Student: The target is lipoate--protein ligase from an Altiarchaeales archaeon: MEFQEVKMLSSNYKSSGGLIRIRADIQENKINDIMITGDFFIFPDSRIEEIENALEGKELNLDEIRNTIDEILKDSQSTLETEDFVNAIAGLQQEKLAE

The starting antibody Fv, numbered sequentially along each chain, is: VH: QVQLPESGPRLVKPSETLSLTCSVSGEPVNSKRALWTWIRQHPGKGLEWIGNIFYRGKTTYSPSLKTRLTISIDTSKNQFYLRLNSATAADTAVYYCARSRISDGGRTRYATGMDVWGQGTTVTVSS VL: DIVMTQSPLSLPVTPGEPASISCRSSQSLLSRSGYTFLDWYLQKPGQSPQLLIYLVSNRASGVPDRFSGSGSGTYFTLKISRVEAEDVGVYYCMQDYKTPPTFGQGTKVEIK

Predicted starting complex, target first:
Amino acid sequence: MEFQEVKMLSSNYKSSGGLIRIRADIQENKINDIMITGDFFIFPDSRIEEIENALEGKELNLDEIRNTIDEILKDSQSTLETEDFVNAIAGLQQEKLAE
Amino acid sequence: QVQLPESGPRLVKPSETLSLTCSVSGEPVNSKRALWTWIRQHPGKGLEWIGNIFYRGKTTYSPSLKTRLTISIDTSKNQFYLRLNSATAADTAVYYCARSRISDGGRTRYATGMDVWGQGTTVTVSS
Amino acid sequence: DIVMTQSPLSLPVTPGEPASISCRSSQSLLSRSGYTFLDWYLQKPGQSPQLLIYLVSNRASGVPDRFSGSGSGTYFTLKISRVEAEDVGVYYCMQDYKTPPTFGQGTKVEIK
């Protein structure tokens, strides 16, 4: 019996500020679910949860995602910049196309 | 040993700028492994977080102070600073600088608690 | 803002006896990273605050093992197994899960 697995797209992006790992359920170019982990620092820690929550239900549109993340990171400290997250998310598009 | 003496004027007139210096020794102020914080304590009261600064000058500020507040860093002097514009009597407090370390590992990196504190400097805002 | 509420606010103690301080947060301090961002500080008379416990239960360097922390979610406890005269001062819980980081009102521990 063949096990049918829900396919989560993944991206690992290494920046000068650390490694970003993304797992996302993308259906019809919408982000149904997204998890961001990795080897980086962000303060306060709740900013990661804010990014994940803000992206759920959104189209996979890098310009809109950049604006969303930039707004969330305005009042935070991190080893990462907005574009590091955008590049990591862009890797999901690469993964999607390679299927 | 990391040490964080605070310095600056002890008396500030209303409407003037409150300016303090935290001199850091034993660790570079631009370290990626440290988060530098200002805390204050009003007379007879508890502790209030003001804001912090991370390497390359990235800051986070208390929302209640944000419009008057600047925290900055000078790597050549190994210092970080507090400026609070338009001082009022409500700004009278003991001011502390403090350091948190950034963890080396785990699921993500986190700032530890503030494990090094300066001795505190009392600032009075009065005419 | 996350409100941190300590109990009791005043705690007279007898040396050699145990003591316990509680702290409640208005929101959960548990992150999706699995860390709970609750710290404890002691400010001895005339001194700067000093870190006792970070992330609920981790003792800071140099802190005696008579101090222990526990709790989860929104309710946290600091315990001193045998109070010593040098333990007097004001104890604060603090969260730094969300901006702004906030402290409890403090619990003043003093000898009876």

Tutor: Every structure and every gain, loss or tie here is computed rather than measured.

Student: In the first round, do heavy-chain R109->F and Y110->M leave the target bound more firmly?

Tutor: No, about as firmly, by prediction. Position 109 trades its salt bridge with target D39 for packing, but keeps its backbone hydrogen bond to target F40 and still lies against F40 and F41. Either residue at 110 only grazes F41. The salt bridge seems dispensable. The starting design remains our template, the best so far.

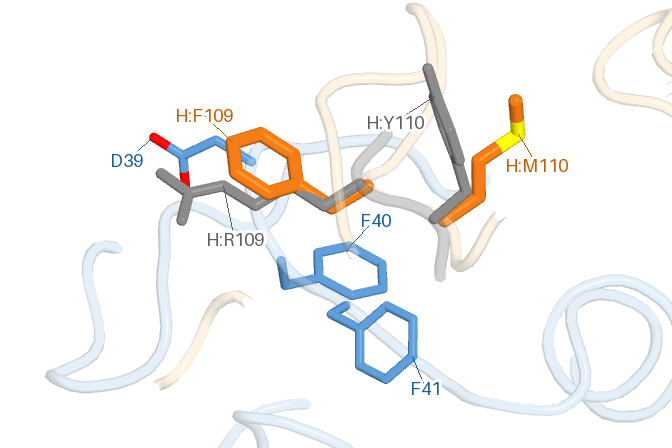
Heavy-chain R109->F and Y110->M near target D39, F40 and F41, with old side chains gray, new ones orange and target residues blue. These views use one predicted model apiece and draw its polar contacts as dashes; the text counts only contacts that most of the models share.

Student: Would light-chain Y35->R hurt the binder's grip?

Tutor: No, it is predicted to improve it. The tyrosine has no lasting target contact, whereas arginine forms a salt bridge with target D45. Its long, positive side chain probably puts an idle position to work. The edit joins the template.

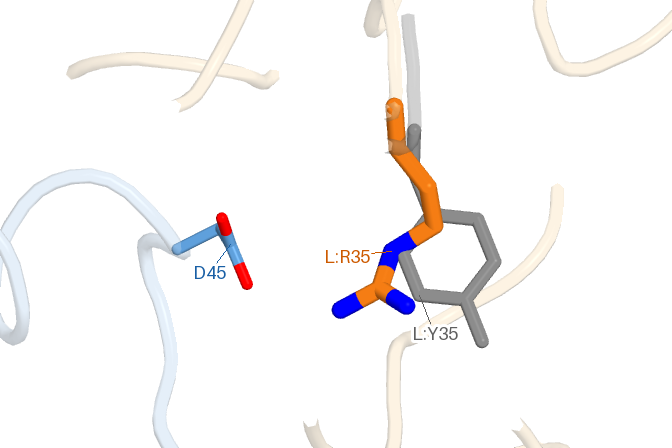
Light-chain Y35->R beside target D45.

Student: In which direction do light-chain L30->Q and K98->I push binding?

Tutor: Sharply downward, in the model. In the template, L30 brushes target E49 and K98 rests on target S46. The variant cannot be placed reliably, so contacts cannot explain the loss or single out either edit. Both are dropped.

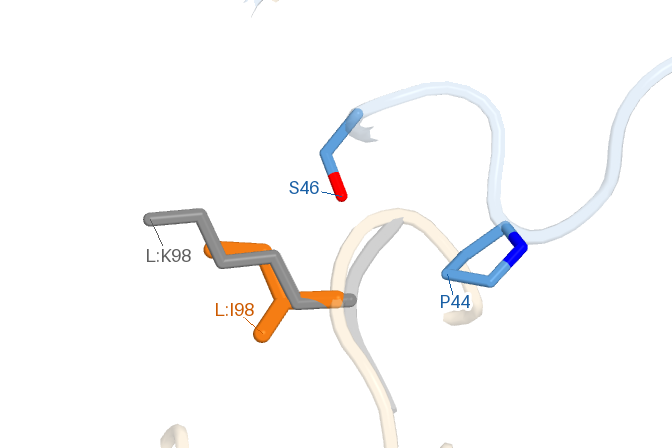
Light-chain K98->I near target P44 and S46.

Student: What's the effect of heavy-chain R107->M and R109->S?

Tutor: Neutral, as computed. Their backbone hydrogen bonds to target G38 and F40 survive, although serine gives up the D39 salt bridge and the packing against F40. This stretch of CDR-H3 seems to hold largely through its main chain, which different side chains can preserve. The template stands.

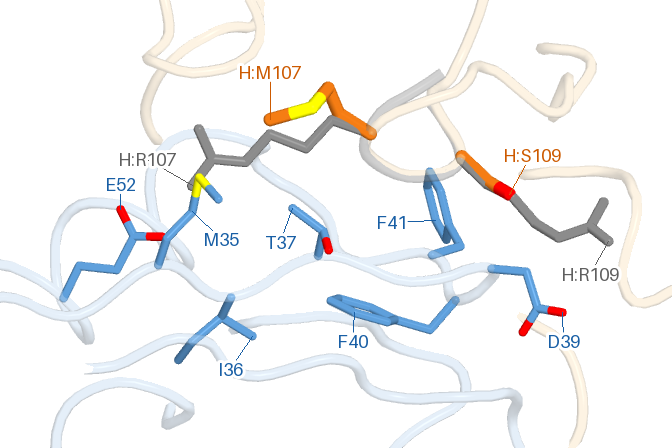
Heavy-chain R107->M and R109->S near target T37, D39, F40 and F41.

Student: Is binding worse or better with heavy-chain F54->L and R109->I?

Tutor: Far worse, the prediction says. In the template, F54 lies against target F41 and Q77 through T79, and R109 also touches F41. Leucine offers less surface, and beta-branched isoleucine might disturb the backbone pairing, but without a trustworthy variant structure these are guesses. Neither is kept.

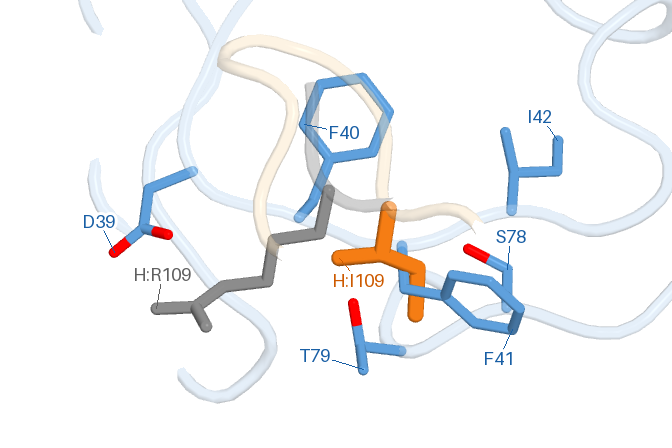
Heavy-chain R109->I, overlaid on the template's pose, near target D39, F40 and F41.

Student: What happens if we go with heavy-chain R109->A and A111->F?

Tutor: Predicted binding gets much weaker, and no dependable arrangement emerges. The small A111 already sits against target F41, so a phenyl ring may not fit. Alanine at 109 also cannot bridge to target D39, and the effects cannot be separated. We keep the template.

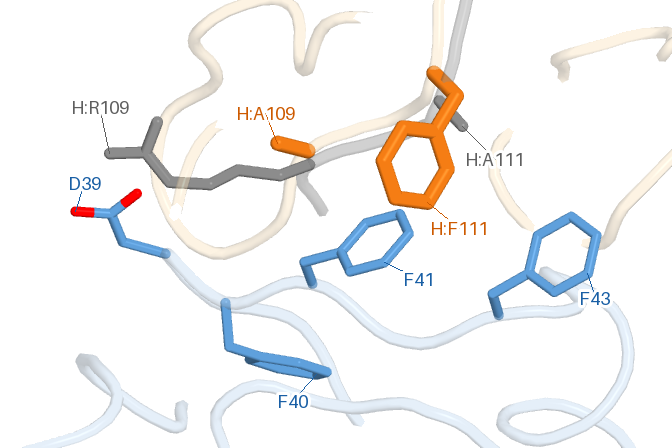
Heavy-chain R109->A and A111->F, overlaid on the template's pose, near target D39, F41 and F43.

Student: I'm curious whether heavy-chain F54->P and R107->H hold the target more firmly.

Tutor: No, far less firmly, by prediction. Proline removes the ring lying on target F41 and constrains the backbone. Histidine replaces a residue that touches target T37 and pairs with the G38 backbone. Either could matter, as the variant's placement is uncertain. Both are discarded.

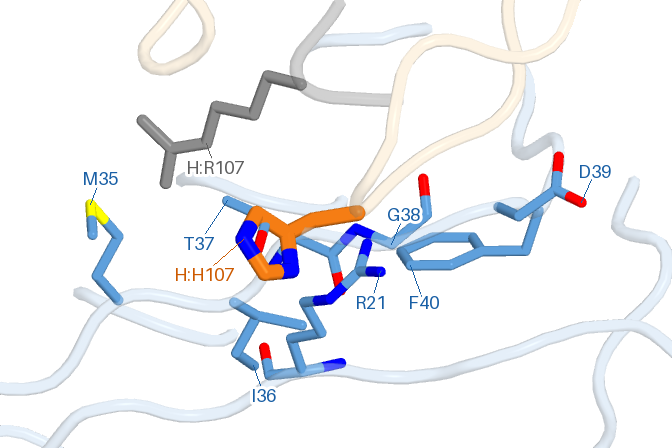
Heavy-chain R107->H, overlaid on the template's pose, near target T37 and G38.

Student: Would heavy-chain Y110->S hurt the grip?

Tutor: Yes, it is expected to weaken it, so tyrosine stays. Both residues merely skim the target, and the losses appear on the light chain: R35's salt bridge to target D45, R32's packing on target E52 and Y97's backbone bond to target S46. The bulky tyrosine may brace neighboring loops.

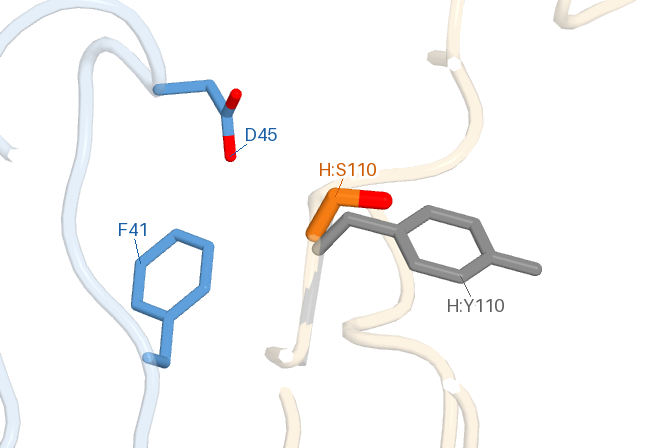
Heavy-chain Y110->S near target F41 and D45.

Student: Which way do heavy-chain A111->E and light-chain D96->F push binding?

Tutor: Downward, as modelled. Glutamate loses alanine's close fit against target F41, and nearby heavy-chain R107 and T108 lose contacts with target G38 and F40. Light-chain 96 meets target F43 either way. A charge beside aromatic rings is a plausible culprit, though this round doesn't isolate it. Neither edit carries forward.

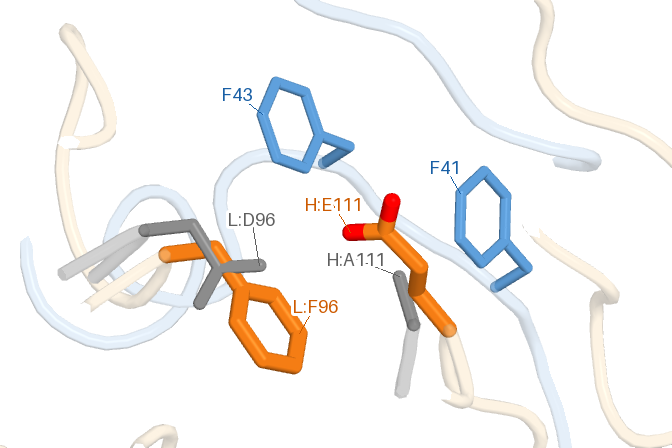
Heavy-chain A111->E and light-chain D96->F near target F41 and F43.

Student: Briefly, what's the effect of heavy-chain R109->Y and A111->G?

Tutor: Strongly negative, by prediction, with no reliable bound structure. Glycine removes the methyl group touching target F41 and may loosen the loop, while tyrosine removes the charge facing target D39. Since phenylalanine is tolerated at 109 in the first round, I suspect the glycine. The template is unchanged.

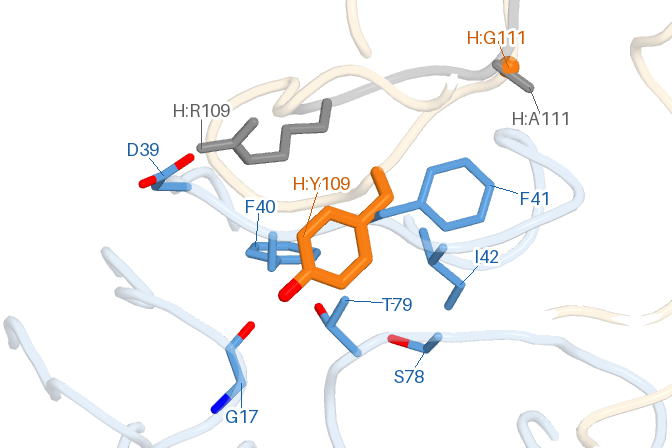
Heavy-chain R109->Y and A111->G, overlaid on the template's pose, near target D39, F40 and F41.

Student: Is binding worse or better with heavy-chain K58->R and light-chain F37->N?

Tutor: Better, as computed. Arginine keeps lysine's links to target Q77 and E81, and adds hydrogen bonds to the S78 and L80 backbone, as suits a side chain with several donors. Asparagine adds a hydrogen bond to target D45, though light-chain S31 loses its own. Either edit may be responsible, and both enter the template.

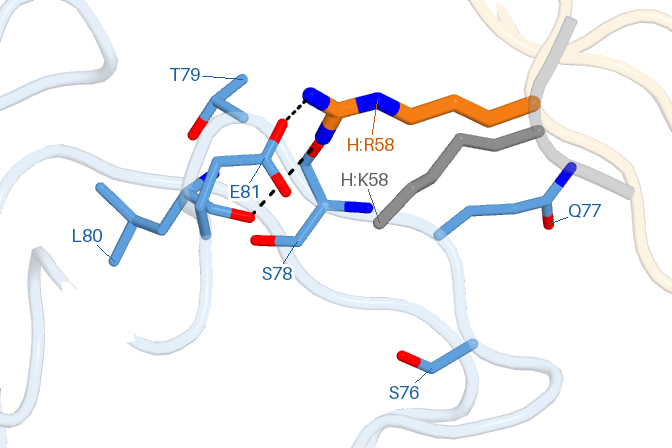
Heavy-chain K58->R near target Q77, S78, L80 and E81.

Student: What happens with light-chain D96->S and T99->G?

Tutor: Little; predicted binding is roughly unchanged. Serine has less contact with target F43, but light-chain P101 now meets that ring, perhaps compensating. Position 99 hardly reaches target P44 before or after. The template stays.

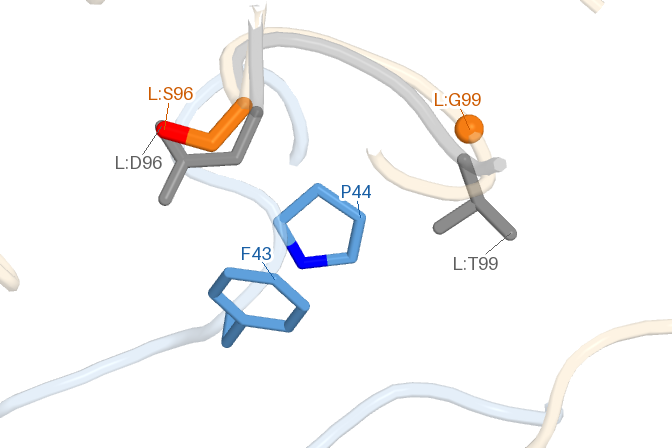
Light-chain D96->S and T99->G near target F43 and P44.

Student: Do heavy-chain R58->F and R109->K bind the target more firmly than the template does?

Tutor: No, much less firmly in the model, which finds no convincing placement. Phenylalanine cannot supply R58's salt bridge to target E81 or its side-chain hydrogen bonds, whereas lysine preserves the charge at 109. That points toward position 58 without proving it. Both are left behind.

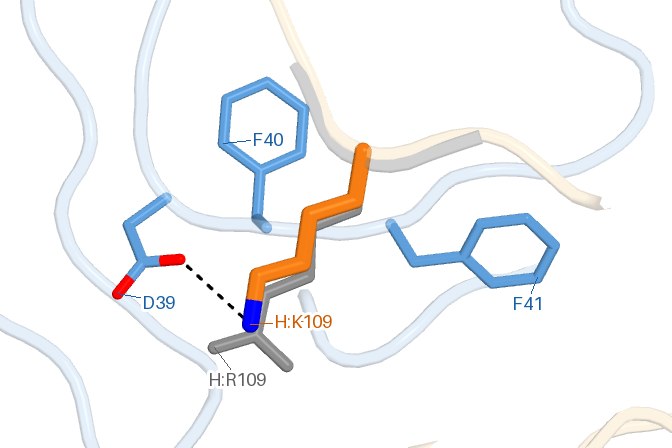
Heavy-chain R109->K near target D39, F40 and F41.

Student: Would heavy-chain R56->K with light-chain R32->D hurt the grip?

Tutor: Yes, predicted binding weakens. Light-chain R32 forms salt bridges with target D33, E52 and E56 and a hydrogen bond with N53. Aspartate loses these and puts negative charge near target E49 and E52. That likely outweighs losing heavy-chain R56's faint touch on target E81. Both arginines remain.

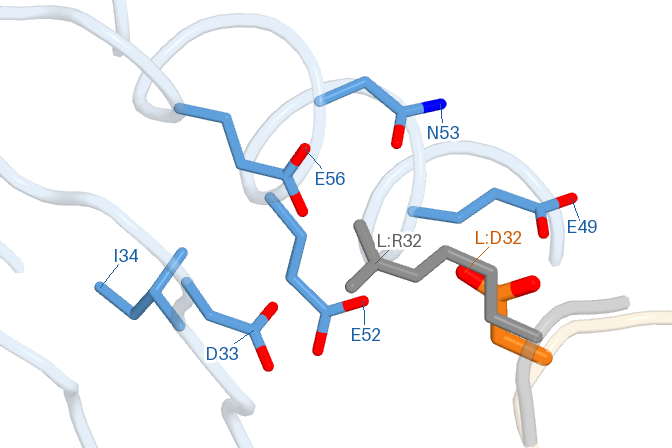
Light-chain R32->D near target D33, E49, E52, N53 and E56.

Student: In which direction do heavy-chain F54->L and T59->A push binding?

Tutor: Nowhere much, by prediction, so the template holds. Leucine loses target T79 but still covers F41, Q77 and S78, and position 59 is peripheral either way. This suggests that the earlier collapse with F54->L owes more to heavy-chain R109->I or the combination, although the template has since changed.

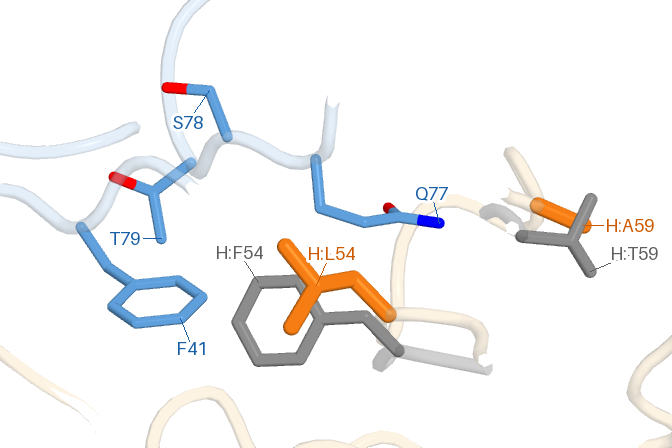
Heavy-chain F54->L and T59->A near target F41, Q77, S78 and T79.

Student: What's the effect of heavy-chain T60->L and light-chain D96->T?

Tutor: Positive, and the predicted gain is large. Leucine exchanges hydrogen bonds to target D75 and Q77 for packing against both and against F43. Light-chain T96 still touches F43, now without a charge. Heavy-chain A111 also reaches that ring, while heavy-chain K32 and light-chain T99 gain hydrogen bonds to target S16 and R47, respectively. A less polar enclosure for F43 may explain the gain, but the credit belongs to the pair. Both are adopted.

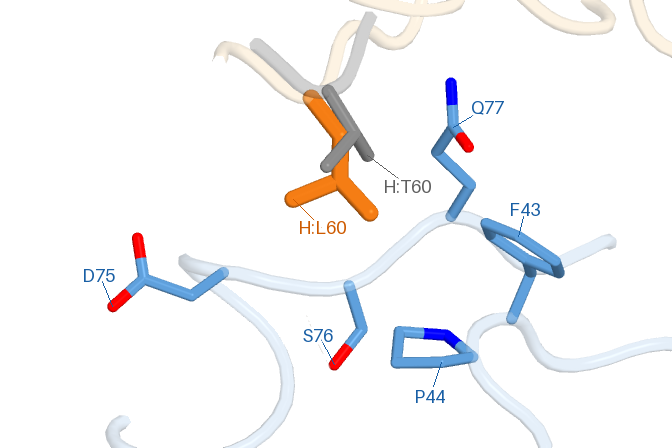
Heavy-chain T60->L near target F43, D75 and Q77.

Student: Which design comes out best overall?

Tutor: The one with heavy-chain K58->R and T60->L and light-chain Y35->R, F37->N and D96->T. It is predicted to bind far better than the start, with a confidently modelled interface: VH: QVQLPESGPRLVKPSETLSLTCSVSGEPVNSKRALWTWIRQHPGKGLEWIGNIFYRGRTLYSPSLKTRLTISIDTSKNQFYLRLNSATAADTAVYYCARSRISDGGRTRYATGMDVWGQGTTVTVSS VL: DIVMTQSPLSLPVTPGEPASISCRSSQSLLSRSGRTNLDWYLQKPGQSPQLLIYLVSNRASGVPDRFSGSGSGTYFTLKISRVEAEDVGVYYCMQTYKTPPTFGQGTKVEIK

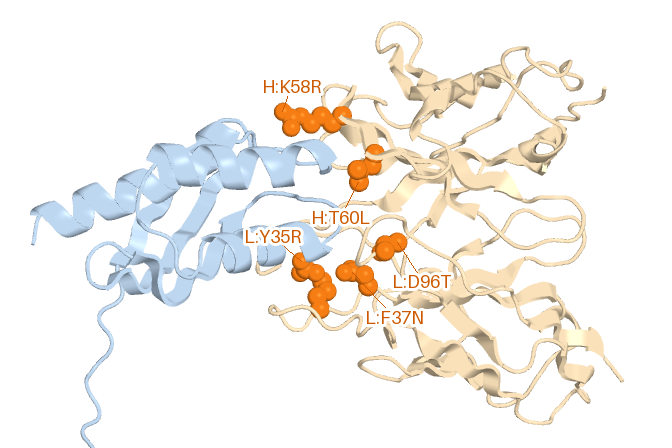
The final complex, with the target pale blue, the binder pale orange and side chains that differ from the start as orange spheres.

Student: What does this target want from a binder?

Tutor: The predictions favor uncharged, mostly hydrophobic cover for target F41 and F43, from heavy-chain L35, F54, L60, I102 and A111 and light-chain T96 and P101. Around that center, they favor positive side chains facing acids: light-chain R32 at target D33, E52 and E56, light-chain R35 at target D45, and heavy-chain R58 at target E81. Heavy-chain 107 and 109 pair with the target's backbone and accept some replacements, though perhaps not isoleucine at 109.

They argue against a negative charge at light-chain 32, an aromatic at heavy-chain 58, proline at heavy-chain 54, and bulk, charge or glycine at heavy-chain 111, though each of these warnings comes from paired edits. They also disfavor shrinking heavy-chain Y110 to serine, even though it scarcely touches the target.